# Design review of a minibinder against human BTBD19

The target is human BTB/POZ domain-containing protein 19 (BTBD19).

Target sequence: MEPLGLVVHGKAEPFSAALRSLVNNPRYSDVCFVVGQERQEVFAHRCLLACRCNFFQRLLGTEPGPGVPSPVVLSTVPTEAFLAVLEFLYTNSVKLYRHSVLEVLTAAVEYGLEELRELCLQFVVKVLDVDLVCEALQVAVTFGLGQLQERCVAFIEAHSQEALRTRGFLELSAAALLPLLRSDKLCVDEAELVRAARSWARVGAAVLERPVAEVAAPVVKELRLALLAPAELSALEEQNRQEPLIPVEQIVEAWKCHALRRGDEARGAPCRRRRGTLPREHHRFLDLSFK

Starting binder: SKIVFIRIFAWRHSPERIIRYAWEEAREYAEEGYEVWIFIYGGTLEELRRIFEALKELLEKAGLKVRIEIKDGTIWIEARE

In silico complex, binder last:
């Protein structure tokens, strides 16, 4: 027969405040992180990190070394995001901000902090706007966050023209751009979408030090060129001669769709209009489906 | 012991720039006695394999003890003297 006992609780706020006072505090610290590009020193306590986080348990080891704390360099995580992680580990709570939540989320994924990850995801969804959504999509695709990815795609589908004009759009990886270009619900005229894709590829070309055509190659098949008016398709050919973006074969297939008055999609991009767009006169002339 | 944890987002840099940066950082930190961990996220499978093969060759020729693998679209590198 086990003895009966009663669990009693002290006040939570003074306990949390005491632990919060140790965040980045050299008092009793036994590890020093050097964080971010600024190489900011952040003091921490191995026992709290290791007991709360398996990543830190492995990184720091199970037995402390003798003598002075050894530095741990975290080269690219922003100091603000790392301090938020420490606050969560020490106190089981943290204040999140729109400007830093994606970096906190990234750290939570990297460190295997499932609860912090879920809390950050809920916050991102609540503060999602046109200027954040593409960066959030990139994080979602990079780390396989399927629910966040779906929310970002849906948001962009509802705000397509605005989202495509953002710096965040221009900085997407090809892998993050593909779900957008595949969407029938993307409310952007195809001529405008081709222009957005060229702008995206130019930024990628500068960053990756690759020709525009190479940057665009993973995504250009998702452009529905048969939806372009003949004058627009002709202008695209001229632009393509000066700055190649789209393989000539894809442009030829679009001309074939015009000439045959049908979408022959056995090999090419769909000729289907994106659902959020208004039909144009040349769509009727081409005998295309408006579904 | 000393540890450095380096994060690189592959879509933000050319493969050549990633290889150079990762090699230089790993060598410099290892010479200072650090155990070096490098995570390279994203990029196409083709780009990641190119980076993987180049870094493995460079780090081993520099005399470092290297463990390197590709897992879930991420290159993992551990390097030490």
């Amino acid at each position: 027969m086990e003895p009966l006992g009663l669990v009693v609780h002290g006040k939570a706020e003074p306990f949390s405040a005491a632990l919060r006072s140790l965040v980045n505090n050299p008092r009793y610290s036994d590890v020093c992180f050097v964080v971010g590009q600024e190489r900011q020193e952040v003091f921490a306590h191995r026992c709290l990190l290791a007991c709360r986080c398996n990543f830190f348990q492995r990184l720091l080891g199970t037995e402390p070394g003798p003598g002075v704390p050894s530095p741990v360099v975290l080269s690219t995580v922003p100091t603000e995001a790392f301090l938020a992680v420490l606050e969560f580990l020490y106190t089981n709570s943290v204040k999140l901000y729109r400007h830093s939540v994606l970096e906190v989320l990234t750290a939570a994924v990297e460190y295997g902090l499932e609860e912090l990850r879920e809390l950050c995801l809920q916050f991102v969804v609540k503060v999602l706007d046109v200027d954040l959504v593409c960066e959030a999509l990139q994080v979602a695709v990079t780390f396989g966050l399927g629910q966040l990815q779906e929310r970002c795609v849906a948001f962009i589908e509802a705000h397509s023209q605005e989202a495509l004009r953002t710096r965040g759009f221009l900085e997407l990886s090809a892998a993050a751009l593909l779900p957008l270009l595949r969407s029938d619900k993307l409310c952007v005229d195809e001529a405008e979408l081709v222009r957005a894709a060229r702008s995206w590829a130019r930024v990628g070309a500068a960053v990756l030090e690759r020709p525009v055509a190479e940057v665009a190659a993973p995504v250009v098949k998702e452009l529905r060129l048969a939806l372009l008016a003949p004058a627009e398709l002709s202008a695209l050919e001229e632009q393509n001669r000066q700055e190649p973006l789209i393989p000539v074969e894809q442009i030829v297939e679009a001309w074939k769709c015009h000439a045959l008055r049908r979408g022959d999609e056995a090999r090419g991009a769909p000729c289907r209009r994106r659902r959020g767009t208004l039909p144009r006169e040349h769509h009727r002339f081409l005998d295309l489906s408006f579904k | 012991s000393k540890i450095v944890f380096i994060r690189i987002f592959a879509w933000r840099h050319s493969p050549e720039r990633i290889i150079r940066y990762a090699w230089e950082e790993a060598r410099e930190y290892a010479e200072e006695g650090y155990e070096v961990w490098i995570f390279i996220y994203g990029g196409t499978l083709e780009e990641l394999r190119r980076i993987f093969e180049a870094l493995k060759e460079l780090l081993e020729k520099a005399g470092l003890k290297v463990r390197i693998e590709i897992k879930d679209g991420t290159i993992w590198i551990e390097a030490r003297e």

All structures and changes in binding described here are predicted, not measured.

1. The first round makes S1Y, I3Y and R7N in the starting binder, the initial reference. Binder Ser1 grazes target Ser70, Ile3 rests on target Leu59 and pairs backbones with Val73, and Arg7 forms salt bridges with target Glu103 and Glu110. The variant shows a large predicted loss of affinity and is dropped. The binder sits differently, with Tyr3 on target Pro64 and Asn7 beside target Leu59, Val73 and Leu74. Losing the salt bridges may let the first strand slip, although no change is tested alone.

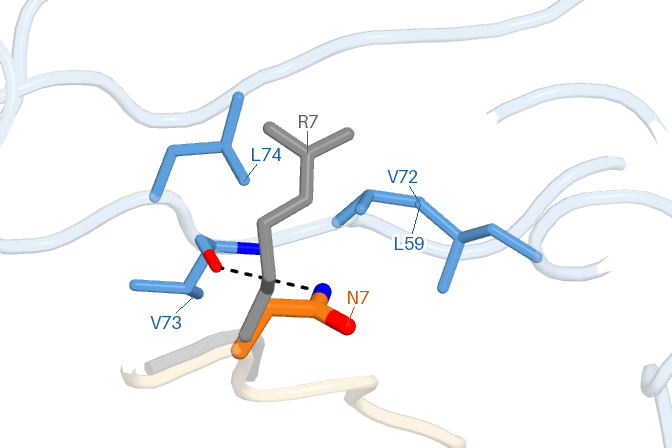
R7N, with the old binder laid onto the new pose, the old side chain gray, the new one orange, and target Leu59, Val72, Val73 and Leu74 blue. In every panel, a dashed line is a polar contact in that particular model; a bond that most other predictions lack is treated as absent in the text.

2. H13L, S14K and Y34D replace a histidine skimming target Val207 and Leu208, a serine against Leu208 and a tyrosine against Val73. So edited, the binder is predicted to bind far less strongly, and the reference stands. Binder Lys14 gains a salt bridge with target Glu209, but Asp34 finds no lasting partner and Phe5 loses its backbone bond to target Ser75. Removing the aromatic cover from target Val73 is one plausible cause.

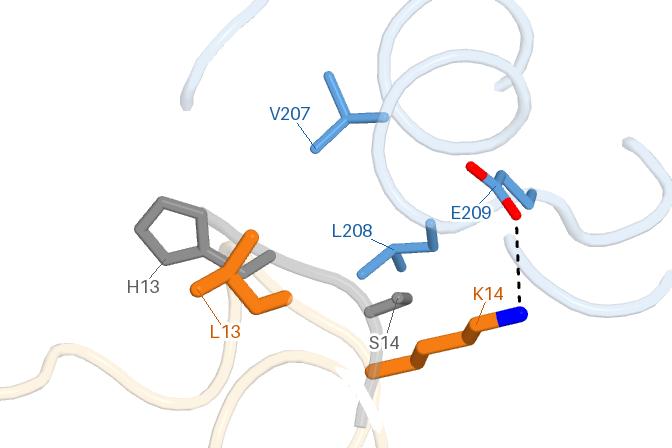
S14K and H13L, with target Val207, Leu208 and Glu209.

3. Next come F9W, H13W and L45E. Binder Phe9 only brushes target Thr106 and Phe143, His13 lies lightly on target Val207 and Leu208, and Leu45 has no stable contact. The changes spare predicted affinity and are not kept. The larger Trp9 fits against target Thr106, Thr142 and Phe143, while Trp13 remains marginal. Binder Arg17 loses its salt bridge to target Glu209, which may offset the added packing.

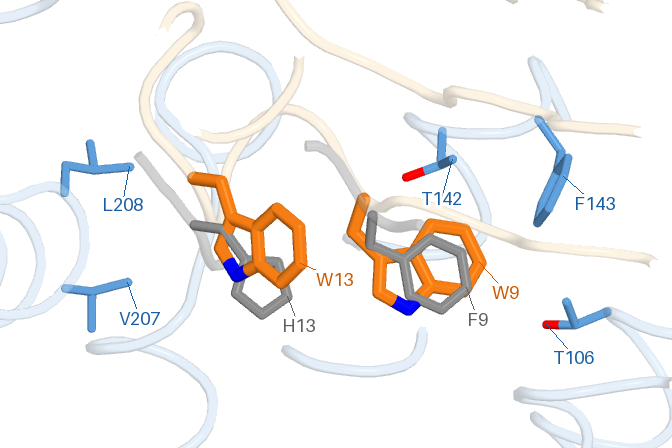
F9W and H13W, with target Thr106, Thr142, Phe143, Val207 and Leu208.

4. F9W and L45E return with Y21R and E35I. Of the replaced residues, only Phe9 reaches the target, and faintly. The set makes for a slightly better predicted binder and becomes the reference. Binder Trp9 again covers target Thr106, Thr142 and Phe143. Arg21 grazes target Thr76, whose backbone accepts a hydrogen bond from binder Arg7. The broader ring may help, but it brings no net gain in round 3, so the credit stays with the group.

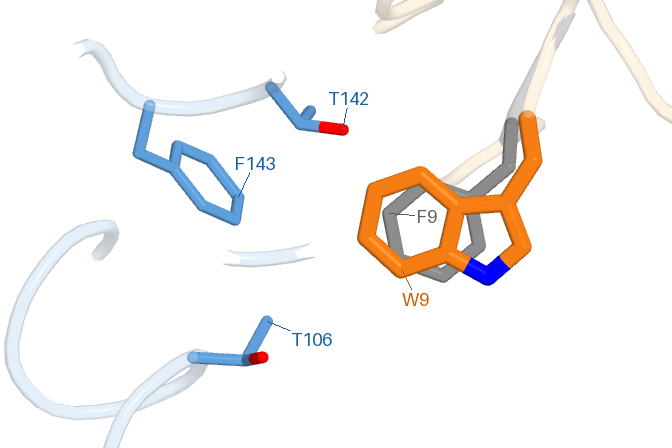
F9W, with target Thr106, Thr142 and Phe143.

5. F39R, R67E and I68V alter strand residues with no persistent target contact. Predicted affinity is level, and the reference stays. Binder Arg39 donates a hydrogen bond to the backbone of target Glu110, while Arg7 lets go of target Thr76 and Glu103. These polar gains and losses may cancel.

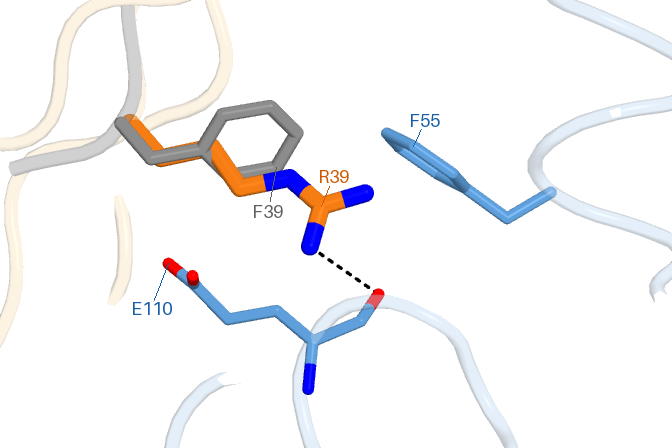
F39R, with target Phe55 and Glu110.

6. R21Y and K65E replace an arginine just reaching target Thr76 and a lysine that does not engage the target. This binder is expected to bind just as strongly and is not adopted. Neither new residue holds a contact. Binder Arg7 loses its bond to the target Thr76 backbone and Trp9 leaves target Thr142, suggesting that neither contact is essential.

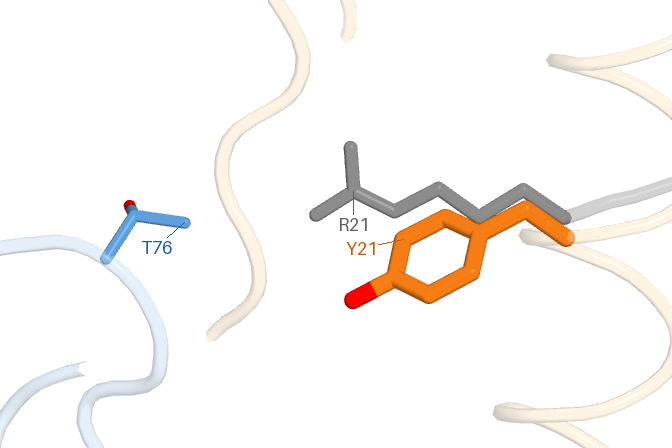
R21Y, with target Thr76.

7. This round combines R12K, R21Y and I35Y. Binder Arg12 skims target Val207 and Leu208, Arg21 skims target Thr76, and Ile35 has no regular partner. The changes leave computed affinity intact, and the reference holds. Lys12 keeps the same light contacts, Tyr21 has none, and Tyr35 grazes target Thr62. These positions seem too peripheral to matter much here.

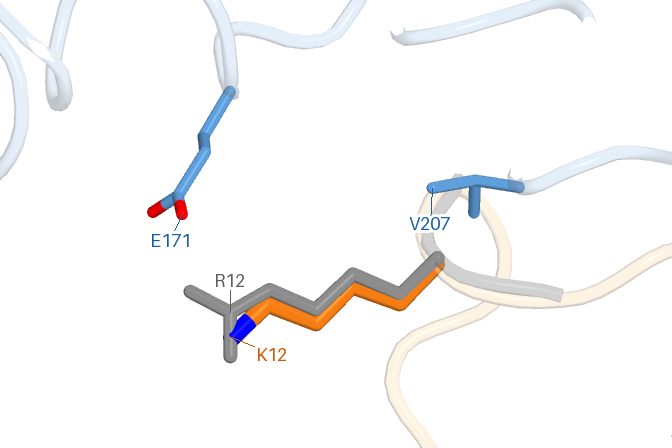
R12K, with target Glu171 and Val207.

8. S1M, I3F and R21F follow. Binder Ser1 brushes target Ser70 and Pro71, Ile3 lies on target Leu59 and pairs backbones with Pro71 and Val73, and Arg21 grazes target Thr76. The result is a better predicted binder, which becomes the reference. Phe3 keeps the isoleucine's contacts and adds target Val72, the Met1 backbone bonds to target Ser70, and Phe21 makes no lasting contact. A snugger fit at the start of the strand is a likely reason, though the changes are not separated.

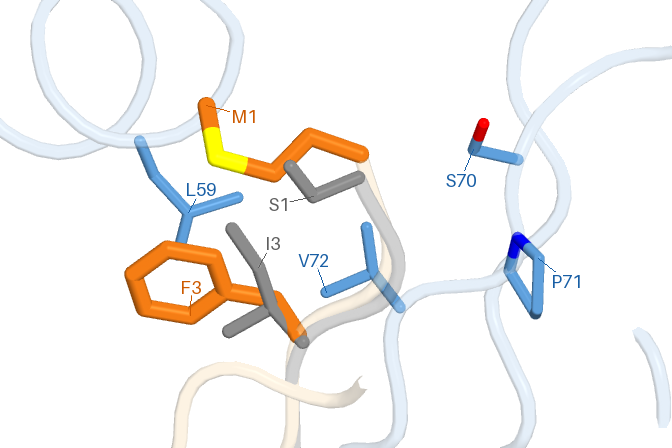
I3F and S1M, with target Leu59, Ser70, Pro71 and Val72.

9. F39R is joined by R50E and F52L. Binder Arg50 sits near the like charge of target Arg210, and neither phenylalanine engages the target. The variant is at predicted parity and is set aside. Glu50 removes the unfavorable pairing but forms no salt bridge, binder Arg39 only grazes target Glu110, and Phe3 loses its hold on target Pro71 and Val72. The repulsion may be mild, or its relief may be offset.

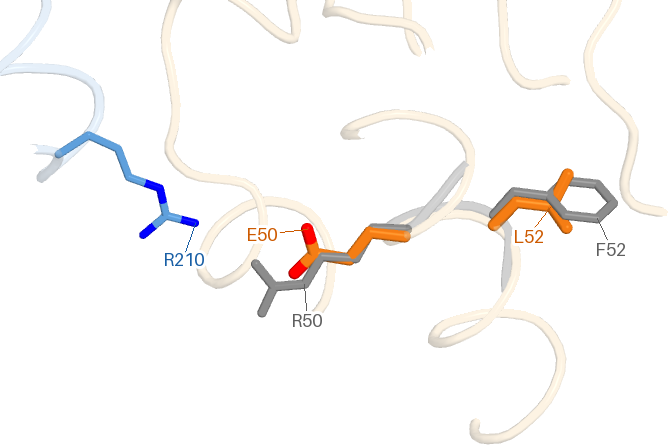
R50E and F52L, with target Arg210.

10. F39R, I68V and W76Y all replace residues lacking a stable target contact. With them the binder is predicted to bind as strongly as before, so the reference remains. Binder Arg39 bonds to the target Glu110 backbone, while Met1 trades target Ser70 for Thr62 and Glu63, and Phe3 loosens from target Pro71 and Val72. This looks like an even exchange.

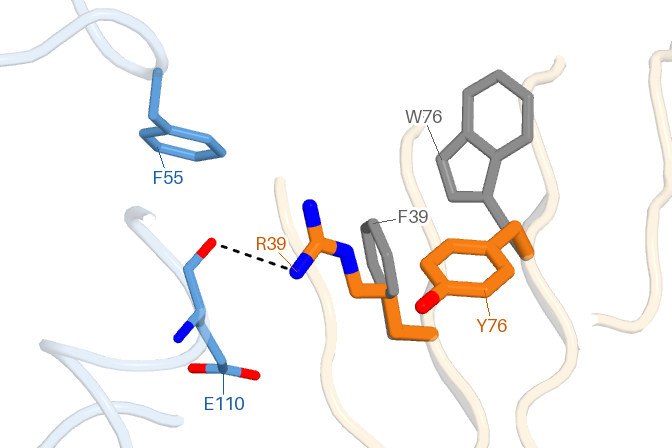
F39R and W76Y, with target Phe55 and Glu110.

11. F39R and F52L now come as a pair, replacing phenylalanines that hold no target residue. The pair spares modelled affinity and is not carried forward. Binder Arg39 merely brushes target Phe55 and Glu110. Round 9 differs only by R50E and fares alike, so the charge at binder position 50 appears unimportant.

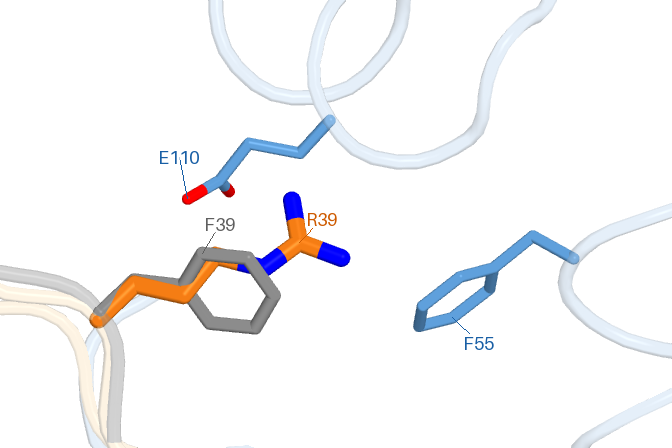
F39R, with target Phe55 and Glu110.

12. S14H alone replaces the loop serine that leans on target Leu208. It makes for an unchanged binder in the prediction, and serine stays. His14 lies against target Arg210 instead, apparently swapping one modest contact for another.

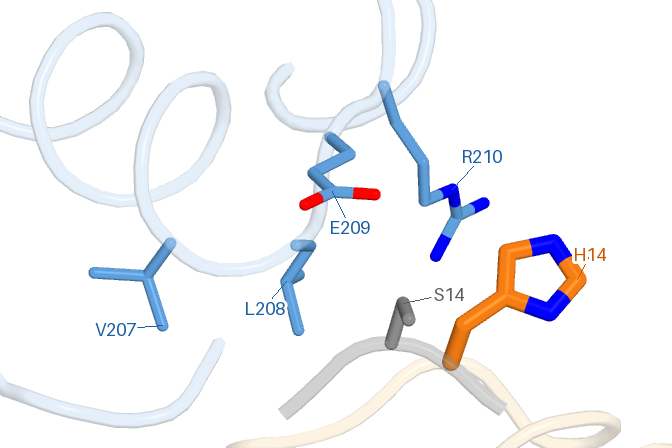
S14H, with target Val207, Leu208, Glu209 and Arg210.

13. F21W, F39R and E47Q change residues with no sustained target contact. The variant gains predicted affinity and becomes the reference. Binder Arg39 bonds to the target Glu110 backbone, Gln47 grazes target Leu208, and Trp21 has no steady partner. Elsewhere, binder Arg7, Pro15 and Tyr29 add contacts with target Thr76, Arg210 and Val73, respectively. The same Arg39 bond brings no net gain in rounds 5 and 10, so the contacts do not clearly explain this result.

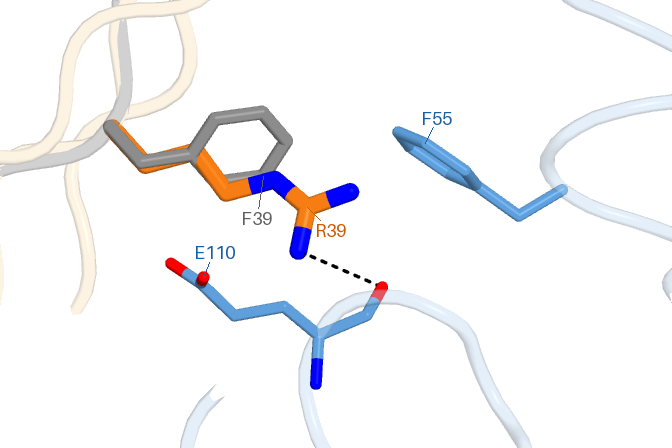
F39R, with target Phe55 and Glu110.

14. K2F replaces a lysine resting on target Pro71. The edited binder is expected to bind just as strongly, and lysine is retained. Phe2 sits on the same proline, which suggests that the lysine's hydrocarbon stem already supplies enough nonpolar contact.

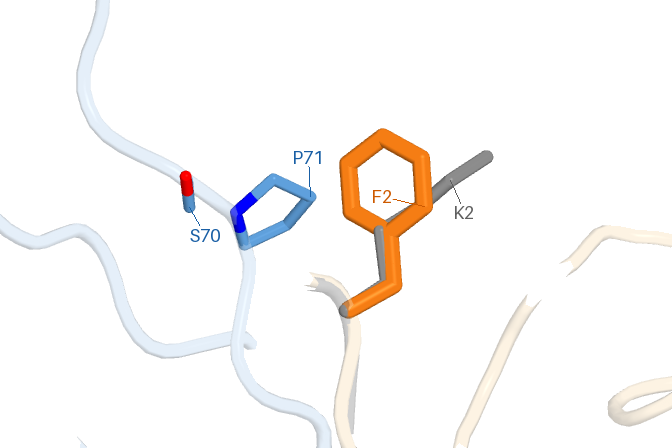
K2F, with target Ser70 and Pro71.

The best design is the reference from round 13, carrying S1M, I3F, F9W, Y21W, E35I, F39R, L45E and E47Q. It is predicted to bind far better than the start, and its modelled interface is confident.

Final binder: MKFVFIRIWAWRHSPERIIRWAWEEAREYAEEGYIVWIRIYGGTEEQLRRIFEALKELLEKAGLKVRIEIKDGTIWIEARE

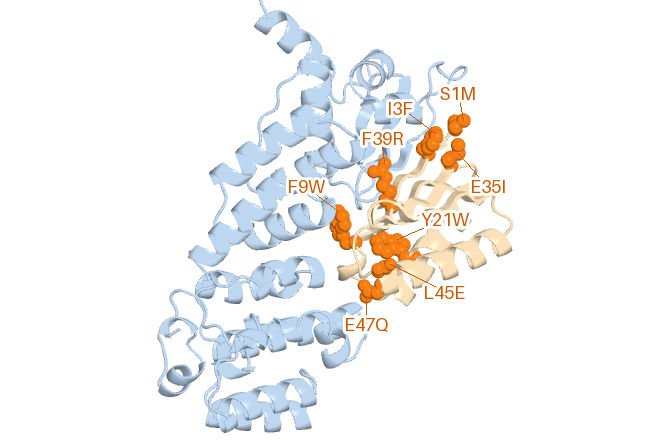
The whole final complex, with the target pale blue, the binder pale orange and the side chains that differ from the start as orange spheres.

The predictions favor a binder whose first strand pairs with the target backbone at Pro71, Val73 and Ser75. Hydrophobic side chains support that pairing: binder Phe3 on target Leu59, Phe5 on target Phe55 and Leu74, and Val4, Tyr29 and Tyr34 around target Val73. Binder position 7 appears to need a long, positive side chain that reaches target Glu103 and Glu110. Large aromatics at binder positions 9, 11 and 41 suit the surface around target Thr142, and arginine at binder position 39 can reach the target Glu110 backbone, though its own benefit is unproven.

Binder positions 2, 14 and 50 tolerate phenylalanine, histidine and glutamate, respectively, without predicted gain. The changes most worth avoiding are a short, neutral residue in place of binder Arg7 and an acid in place of Tyr34. Neither is tested alone, but each removes central contacts in a variant with a large predicted loss.